Biochemist: Our target is Mut7-C ubiquitin from Bacillota, and the binder is a nanobody.
Target sequence: MCGKSNKIEIRGFLQLDSYIRKKYGSMPVFLEVEGPLSGFELAYRMGIDPQDVEVIFVNGFVQGLDYTINPGDRMAFLPPGCPGPYRIALGFYGKNQDNEANFKIINRKKK
Starting nanobody: QVQLQESGGGLVQAGGSLRLSCTVSGRTSDIYRLGWFRQAAGKGREFVAAMRWNDDSTYHTDSVKGRFTISKDSAKNTMYLQMNSLKPEDTAVYYCAHIIGFSVRRLIVVVDNWGQGTQVTVSS

In silico complex, binder last:
């Protein structure tokens, strides 16, 4: 019976492809998840430093790392150095014209 | 789950020094980064400094760079914040936190959980 998976299909590009293949022995990797999680949370779970990731693809669309990934989604981690058009579409931090160089603090949601 | 406990806060004169400690317990094998944050009365909580737990890679915000130094003692599962040349503007409740996402380029920090905080008061 074909049904919706409780797993996330995960790929990496460039150096992240090599990292994931080495750590998990396959590409893509399917990880079981209990519910939605952010791209940051998924990166952490896989031992990927978010500073090595600029954007993620989720179901074919470019998203910021704070985007929520659901069970059954397909996603990819894209490192720095990918072509620039997707940088404009990131959107995961707004244009802040205030002089604050403060980090946006995102709290992990827990059930 | 990682548990965090701060200590070392207190009253200090401007220009003085203070060292905060953050003792970590629980599932310490899951630590990606730890960090220090602070919250002045009537203001939002702000990021101060972070370090990678598996090496000594650190980051300090511009407001504290050169004055504060984050460090660790892995044998004691303890992170420190050495605060030198303290100013009245550094007065705040200081929190340590388990960081699960961090991007300097995007100015984003994702926090899993927080300590309870320790008060630092810098008198003029």
């Amino acid at each position: 019976m074909c049904g919706k998976s409780n797993k996330i299909e995960i790929r990496g590009f460039l150096q992240l492809d090599s990292y994931i293949r080495k750590k998990y022995g396959s590409m893509p990797v399917f990880l079981e998840v209990e519910g939605p999680l952010s791209g940051f949370e998924l990166a952490y779970r896989m031992g990927i430093d978010p500073q090595d990731v600029e954007v993620i693809f989720v179901n074919g669309f470019v998203q910021g790392l704070d985007y929520t990934i659901n069970p059954g989604d397909r996603m990819a981690f894209l490192p720095p150095g990918c072509p620039g058009p997707y940088r404009i579409a990131l959107g995961f931090y707004g244009k802040n014209q205030d002089n604050e160089a403060n980090f946006k603090i995102i709290n992990r949601k827990k059930k | 789950q990682v548990q965090l406990q701060e200590s070392g806060g207190g009253l200090v004169q401007a220009g003085g020094s203070l060292r905060l400690s953050c003792t970590v317990s629980g599932r310490t094998s899951d630590i990606y980064r730890l960090g220090w944050f602070r919250q002045a009365a009537g203001k939002g909580r702000e990021f101060v400094a972070a370090m990678r737990w598996n090496d000594d890679s650190t980051y300090h915000t511009d407001s504290v760079k050169g004055r504060f130094t984050i460090s660790k003692d892995s044998a004691k599962n303890t992170m420190y914040l050495q605060m030198n040349s303290l100013k009245p503007e550094d007065t705040a409740v200081y929190y340590c936190a388990h960081i699960i996402g961090f991007s300097v380029r995007r100015l984003i920090v994702v926090v899993d959980n927080w300590g309870q905080g320790t008060q630092v008061t810098v008198s003029s």
Nobody has measured binding here: the structures and the effects we discuss both come from a structure prediction model.
The first variant pairs two CDR3 swaps, G101F and V109A. How would you characterise their impact on the bound state?

Structural biologist: It is predicted to be essentially unaltered, so the starting design remains the parent. There, the binder's Gly101 only grazes the target's Phe40 and Pro50, while Val109 sits against Phe103 and Ile105 and pairs through its backbone with Lys104 and Ile106. The model places neither new side chain with confidence. Alanine is smaller but still nonpolar, which may be why this greasy spot tolerates it.

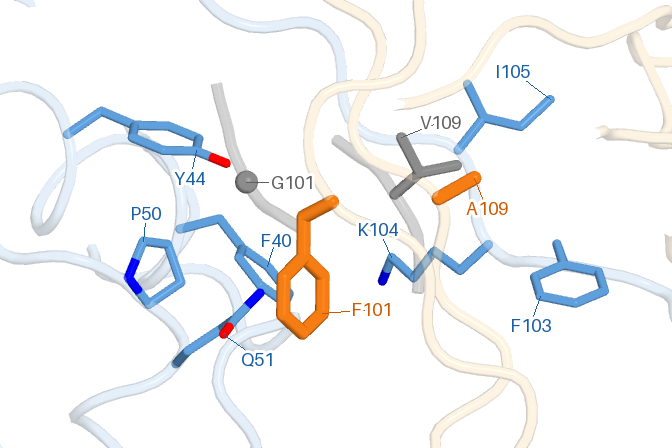
Close-up of V109A and G101F near target residues Phe40, Phe103 and Ile105, with the old side chains gray, the new ones orange and the target blue. Here and below, any dashes link polar atoms that lie close in one sampled model; the discussion ignores those that don't recur across predictions.

Biochemist: Next come F102L and V110K, both in CDR3. Could they give the binder a tighter hold on the target?

Structural biologist: No, the predicted hold stays similar, and the parent is unchanged. Phe102 rests on the target's Gln51 and Phe103; Leu102 keeps only Phe103. Val110 lies on Phe40 and Ile106, whereas Lys110 keeps Ile106 and forms a salt bridge with Asp66. Elsewhere, the binder's Arg105 loses its salt bridge with Glu54. The new charge pair may offset what is lost.

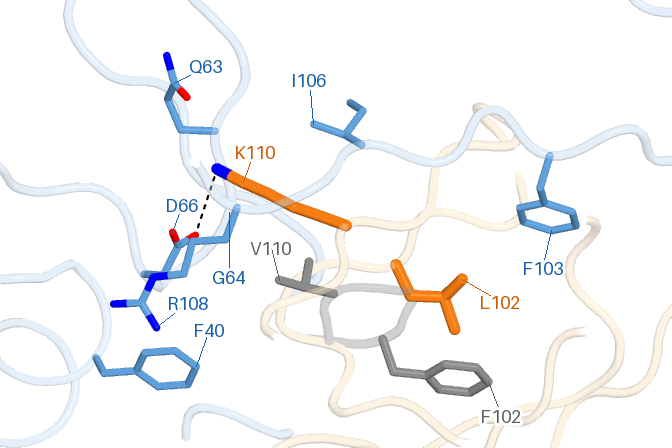
Close-up of V110K and F102L, with target residues Asp66, Phe103 and Ile106 among those drawn.

Biochemist: Now Y59G in CDR2 with I108P in CDR3. Relative to the parent, is this variant a tighter or a looser binder?

Structural biologist: Looser, by prediction, so neither swap is kept. Tyr59 lies against the target's Phe103, and Ile108 against Phe40 and Ile106. Neither replacement has a reliably modelled position. Glycine has no side chain to cover Phe103, a likely part of the loss, though the two swaps can't be separated.

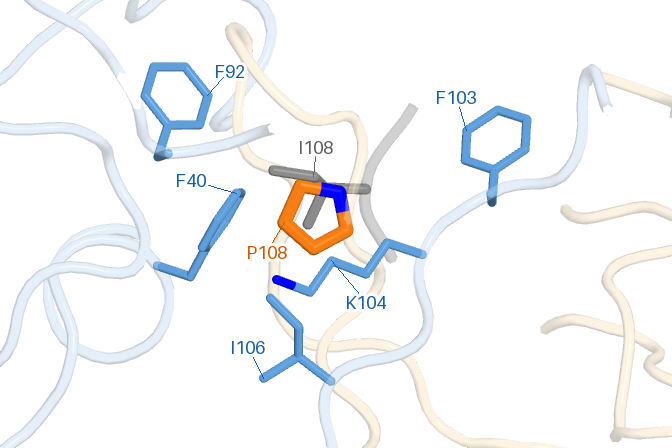
Close-up of I108P, the variant laid onto the earlier design's pose, with target residues Phe40, Phe103 and Ile106 among those drawn.

Biochemist: Take N54R in CDR2 and R106L in CDR3. If both were made, would binding to the target suffer?

Structural biologist: No, binding is predicted to improve, and this variant becomes the parent. Asn54 has no steady contact, but Arg54 forms salt bridges with the target's Asp49 and Asp52 and lies along Gln51. Arg106 gives up hydrogen bonds to the backbone of Val53 and Glu54; Leu106 only brushes Val55 and Leu78. The binder also shifts: Tyr32 now reaches Phe40, Gln51 and the backbone of Val53, while Arg33 loses its salt bridge with Asp49. Arginine's charge suits this acidic patch, a plausible source of the gain, but the swaps were not tested apart.

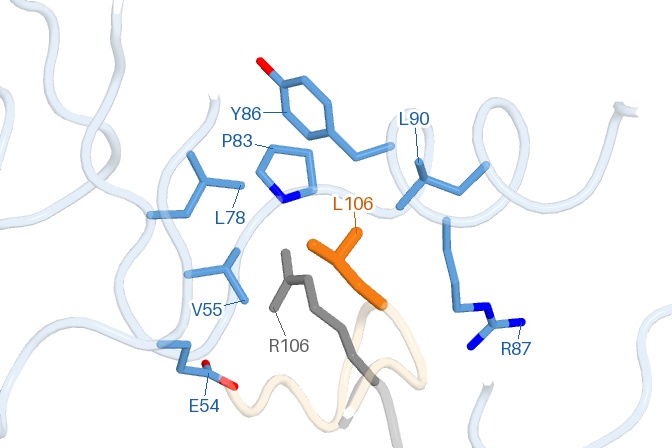
Close-up of R106L, with target residues Glu54, Val55 and Leu78 among those drawn.

Biochemist: With Arg54 and Leu106 carried forward, consider V109D and V110L in CDR3. Does binding drop?

Structural biologist: Yes, and the predicted drop is large; the parent stands. Val109 still sits against the target's Phe103 and Ile105, its backbone paired with Lys104 and Ile106, and Val110 touches Gly64 and Ile106. Neither new residue is placed with confidence. Asp109 would put a negative charge among greasy side chains, the likeliest problem, given that the smaller, nonpolar alanine was tolerated there earlier.

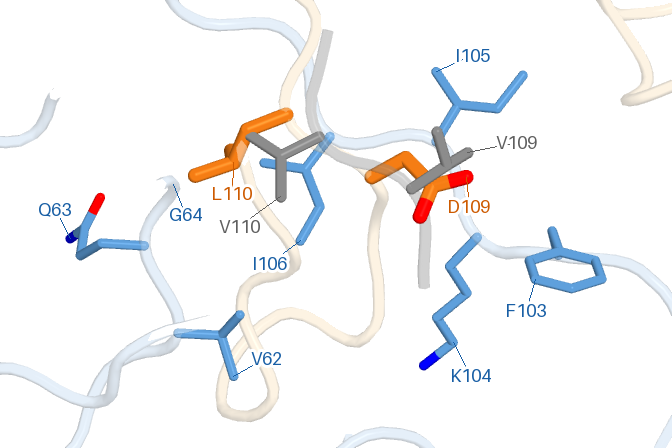
Close-up of V109D and V110L, the variant laid onto the earlier design's pose, with target residues Gly64, Phe103, Ile105 and Ile106 among those drawn.

Biochemist: The next variant has S103R and V110L, again in CDR3. Say whether it raises binding.

Structural biologist: It doesn't; it is predicted to lower it, so both swaps are dropped. Ser103 hydrogen-bonds to the target's Glu54 and rests against it, and Val110 contacts Gly64 and Ile106. Confident contacts disappear at both positions. Arginine's charge could in principle suit Glu54, so its bulk may be the difficulty, but the contacts don't settle that.

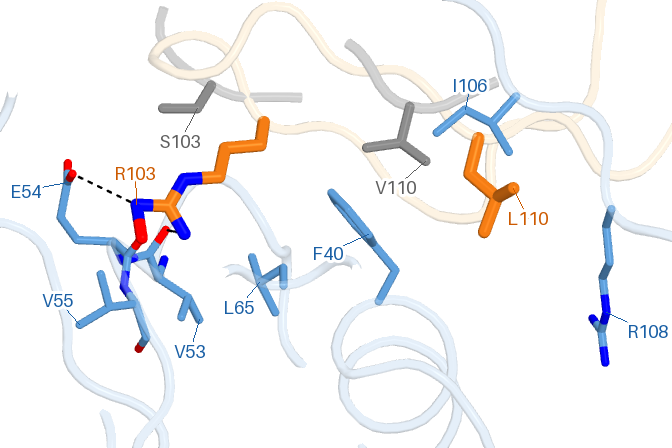
Close-up of S103R and V110L, with target residues Glu54, Val55 and Ile106 among those drawn.

Biochemist: Now Y32Q in CDR1 and I108W in CDR3. How would you characterise their impact on the bound state?

Structural biologist: The bound state is predicted to be destabilised, and the parent is kept. Tyr32 covers the target's Phe40, Pro50, Gln51 and Leu65 and hydrogen-bonds to the backbone of Val53 and Glu54. Gln32 keeps just one hydrogen bond, to Gln51. Trp108 leaves Val62 and Ile106 for Phe40, Pro50 and Leu65. The binder shifts, and Arg54 loses Asp49 and Gln51. Glutamine lacks tyrosine's broad aromatic face, which may account for some of the loss.

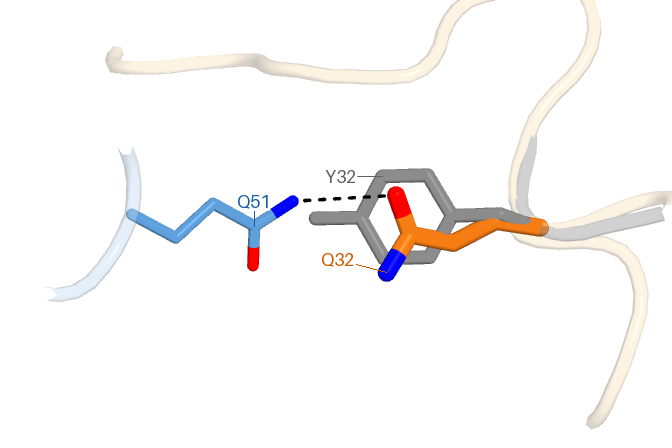
Close-up of Y32Q, the old binder laid onto the new pose, with target residue Gln51 drawn.

Biochemist: Consider R54S in CDR2 with R105P in CDR3. Could they give a tighter hold?

Structural biologist: No, a looser hold is predicted, and both arginines stay. Ser54 still touches the target's Gln51 but loses the salt bridges with Asp49 and Asp52. Arg105 hydrogen-bonds to the backbone of Cys82, while Pro105 makes only light contact with Glu54 and Cys82. Uncharged serine cannot answer the two aspartates, a reasonable partial explanation.

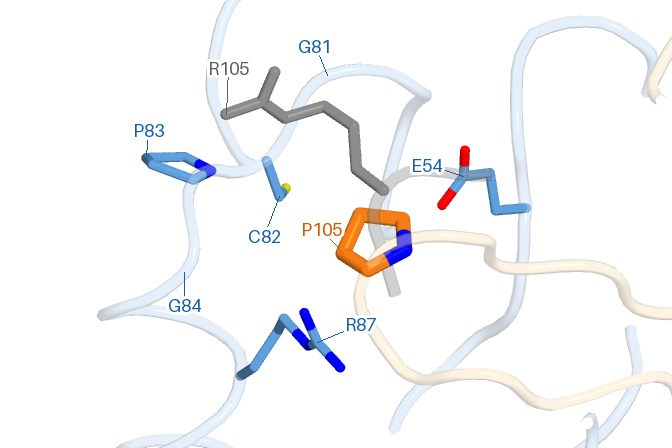
Close-up of R105P, with target residues Glu54 and Cys82 among those drawn.

Biochemist: L107P and V110S, both in CDR3: relative to the parent, tighter or looser?

Structural biologist: Looser, according to the model, so the parent doesn't change. Leu107 lies on the target's Phe103 and pairs backbone to backbone with Lys104; Val110 contacts Gly64 and Ile106. Neither replacement is confidently positioned. Proline is a poor fit for strand-like pairing, so Pro107 may disrupt the link to Lys104.

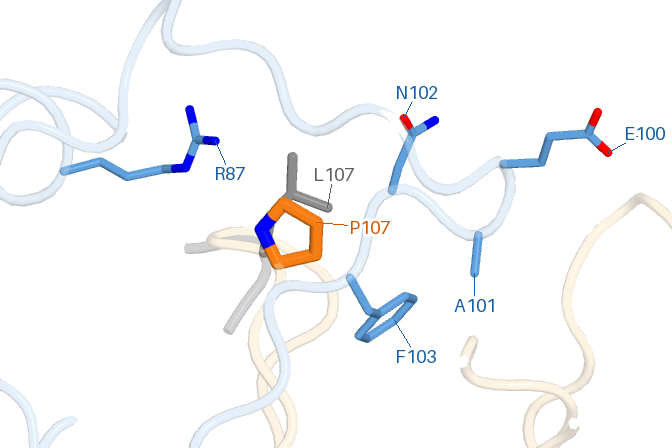
Close-up of L107P, with target residues Ala101, Asn102 and Phe103 among those drawn.

Biochemist: Then L106R, which restores the starting residue, together with L107G. Would binding suffer?

Structural biologist: Yes, it is predicted to suffer, and the parent holds its place. Leu106 had only slight contact with the target's Val55 and Leu78, and Arg106 gains nothing the model is sure of. Gly107 loses the confident contacts with Phe103 and Lys104. Having no side chain to set against Phe103 is a likely weakness, though Arg106 may contribute too.

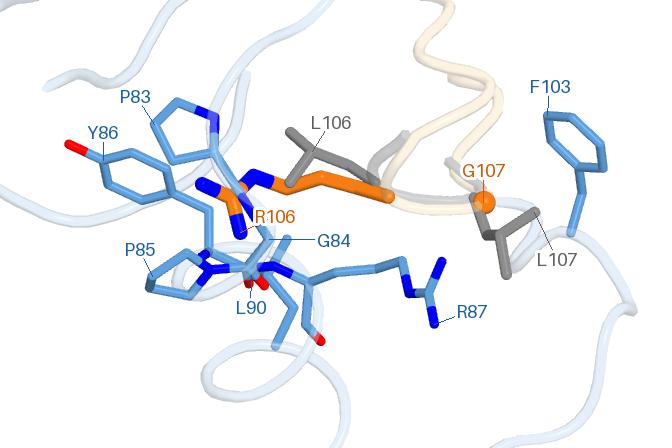
Close-up of L107G and L106R, the variant laid onto the earlier design's pose, with target residues Arg87, Leu90 and Phe103 among those drawn.

Biochemist: Judge I100H with R105A, both in CDR3. Does binding drop?

Structural biologist: No, it is predicted to hold steady, so neither swap is adopted. Ile100 touches the target's Gly64, Asp66 and Arg108. His100 instead touches Phe40 and Asp66, adds a hydrogen bond to Asp66, and keeps the backbone pairing with Leu65. Ala105 loses the hydrogen bond to Cys82's backbone, but Arg33 gains ones to the backbone of Gln51 and Val53. These gains and losses may roughly cancel.

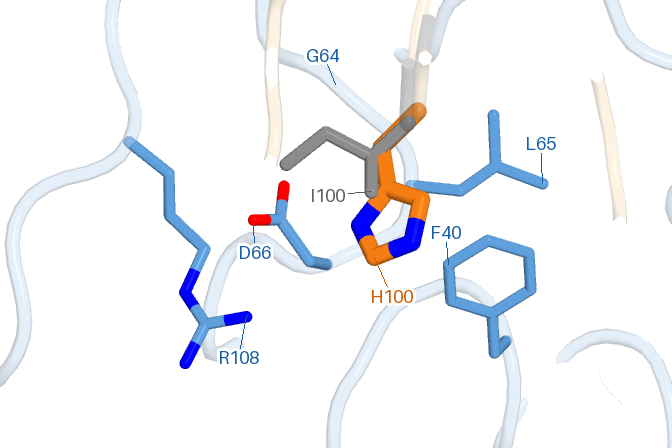
Close-up of I100H, with target residues Phe40, Leu65 and Asp66 among those drawn.

Biochemist: R52H in CDR2 and L106H in CDR3 come next. Do they raise binding?

Structural biologist: They don't; the prediction is weaker binding, and the parent remains. Arg52 hydrogen-bonds to the backbone of the target's Gln51, but His52 merely skims Asp49. His106 does gain a hydrogen bond to Glu54's backbone and contact with Leu65. However, the binder shifts, and Tyr32 leaves Phe40, Gln51 and Val53 for Tyr44. Losing those Tyr32 contacts may outweigh the local gain.

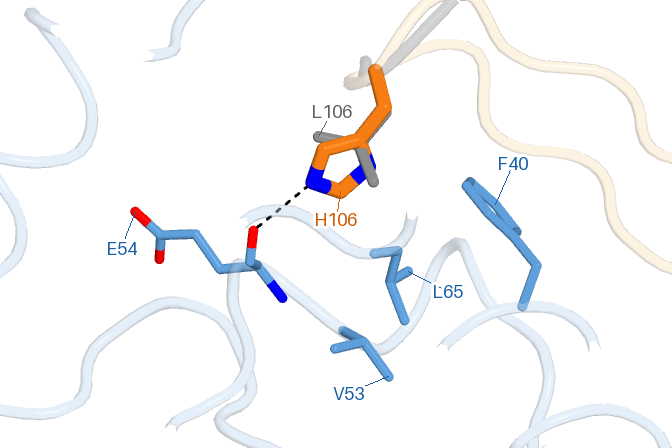
Close-up of L106H, the old binder laid onto the new pose, with target residues Glu54 and Leu65 among those drawn.

Biochemist: What about I100V and L107Y in CDR3? How would you characterise their impact on the bound state?

Structural biologist: It is predicted to be stabilised, and both swaps enter the parent. Val100 keeps the backbone pairing with the target's Leu65 and contact with Asp66, but gives up Gly64 and Arg108. Tyr107 retains both Phe103 and the backbone pairing with Lys104. Arg54 loses its salt bridge with Asp52, so the contact list alone doesn't explain the gain. An aromatic ring facing Phe103 is a plausible contributor.

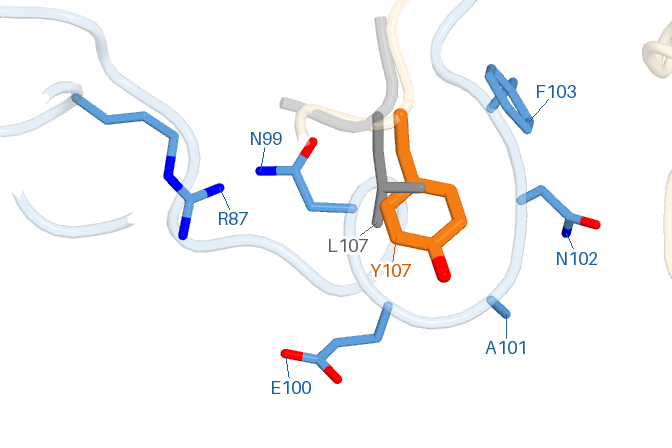
Close-up of L107Y, with target residues Ala101, Asn102 and Phe103 among those drawn.

Biochemist: With Val100 and Tyr107 in place, try R105W and D112E, also in CDR3. A tighter hold?

Structural biologist: No, the predicted hold stays similar, and the parent is retained. Trp105 touches the target's Gly81 and Cys82 but lacks arginine's hydrogen bond to Cys82's backbone. Glu112 loses Asp112's salt bridge with Arg108 and still places a negative charge near Asp66. New hydrogen bonds from Tyr32 and Arg52 to Gln51 may compensate.

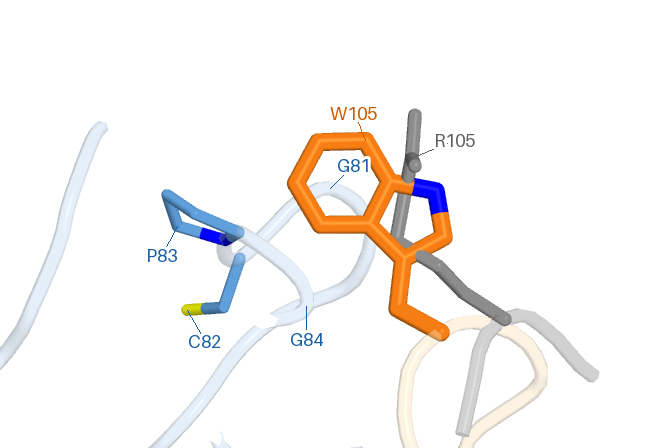
Close-up of R105W, with target residues Gly81 and Cys82 among those drawn.

Biochemist: F102Y and S103Q, two CDR3 neighbours: tighter or looser than the parent?

Structural biologist: Looser, the model predicts, so both are left out. Tyr102 keeps its backbone pairing with the target's Glu54 but loses contact with Phe103. Gln103 trades Ser103's hydrogen bond to Glu54 for contact with Val55. The added polar group may suit greasy Phe103 less well, but either swap could be responsible.

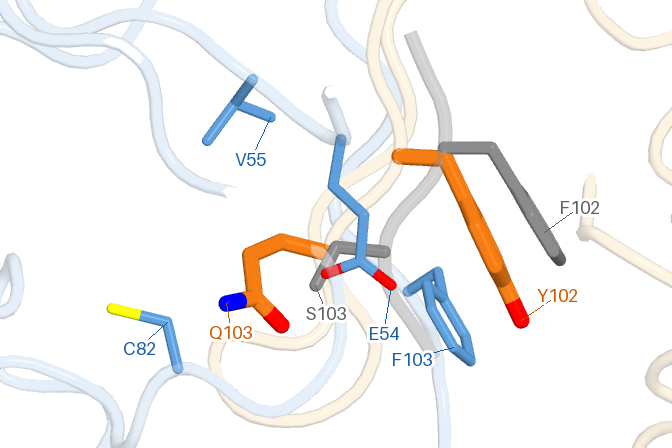
Close-up of S103Q and F102Y, with target residues Glu54, Val55 and Phe103 among those drawn.

Biochemist: Now V110A and D112F, at the far end of CDR3. If both were made, would binding suffer?

Structural biologist: No, it is predicted to improve by a large margin, and both swaps join the parent. Ala110 keeps the target's Ile106 but drops Gly64. Phe112 gives up the salt bridge with Arg108 and rests against Asp66. Removing a negative charge from beside Asp66 may help; Glu112 had kept that charge and brought no gain. How much Ala110 contributes is unknown.

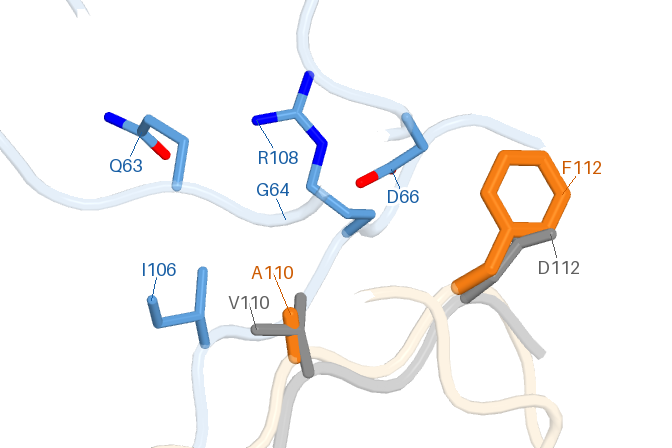
Close-up of V110A and D112F, with target residues Gly64, Asp66, Ile106 and Arg108 among those drawn.

Biochemist: So which design is the overall best?

Structural biologist: This latest one, predicted to bind far better than the start. It carries N54R, I100V, R106L, L107Y, V110A and D112F.
Final nanobody: QVQLQESGGGLVQAGGSLRLSCTVSGRTSDIYRLGWFRQAAGKGREFVAAMRWRDDSTYHTDSVKGRFTISKDSAKNTMYLQMNSLKPEDTAVYYCAHIVGFSVRLYIVAVFNWGQGTQVTVSS

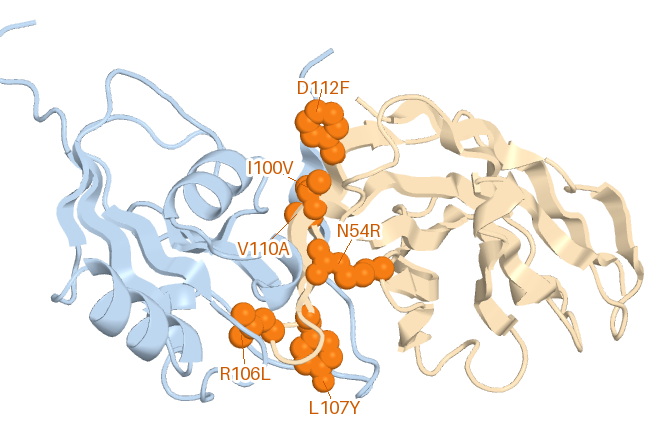
The whole final complex, with the target pale blue, the binder pale orange, and the side chains that differ from the start as orange spheres.

Biochemist: What, then, does this target want from a binder?

Structural biologist: The predictions favor a CDR3 that pairs, strand to strand, with the target's Lys104, Ile106 and Arg108. Position 109 should stay small and nonpolar: valine serves, alanine was tolerated, and aspartate came with the largest loss. At 107, the predictions favor tyrosine against Phe103, and the variants with proline or glycine there did worse. Keep isoleucine at 108, since those with proline or tryptophan also lost ground.

Biochemist: And around that strand?

Structural biologist: Keep Tyr32 for Phe40, Gln51 and the nearby backbone, Arg54 for Asp49, and Tyr59 for Phe103. Ser103 suits Glu54 better than arginine or glutamine appeared to. Position 105 is more forgiving: alanine and tryptophan were neutral, though proline appeared in a weaker variant. Near Asp66, the predictions favor an uncharged aromatic at 112 over an acid. At 110, alanine was in the best variant, while those with leucine or serine fell behind. Nearly all these swaps were made in pairs, so treat each single-position lesson as provisional.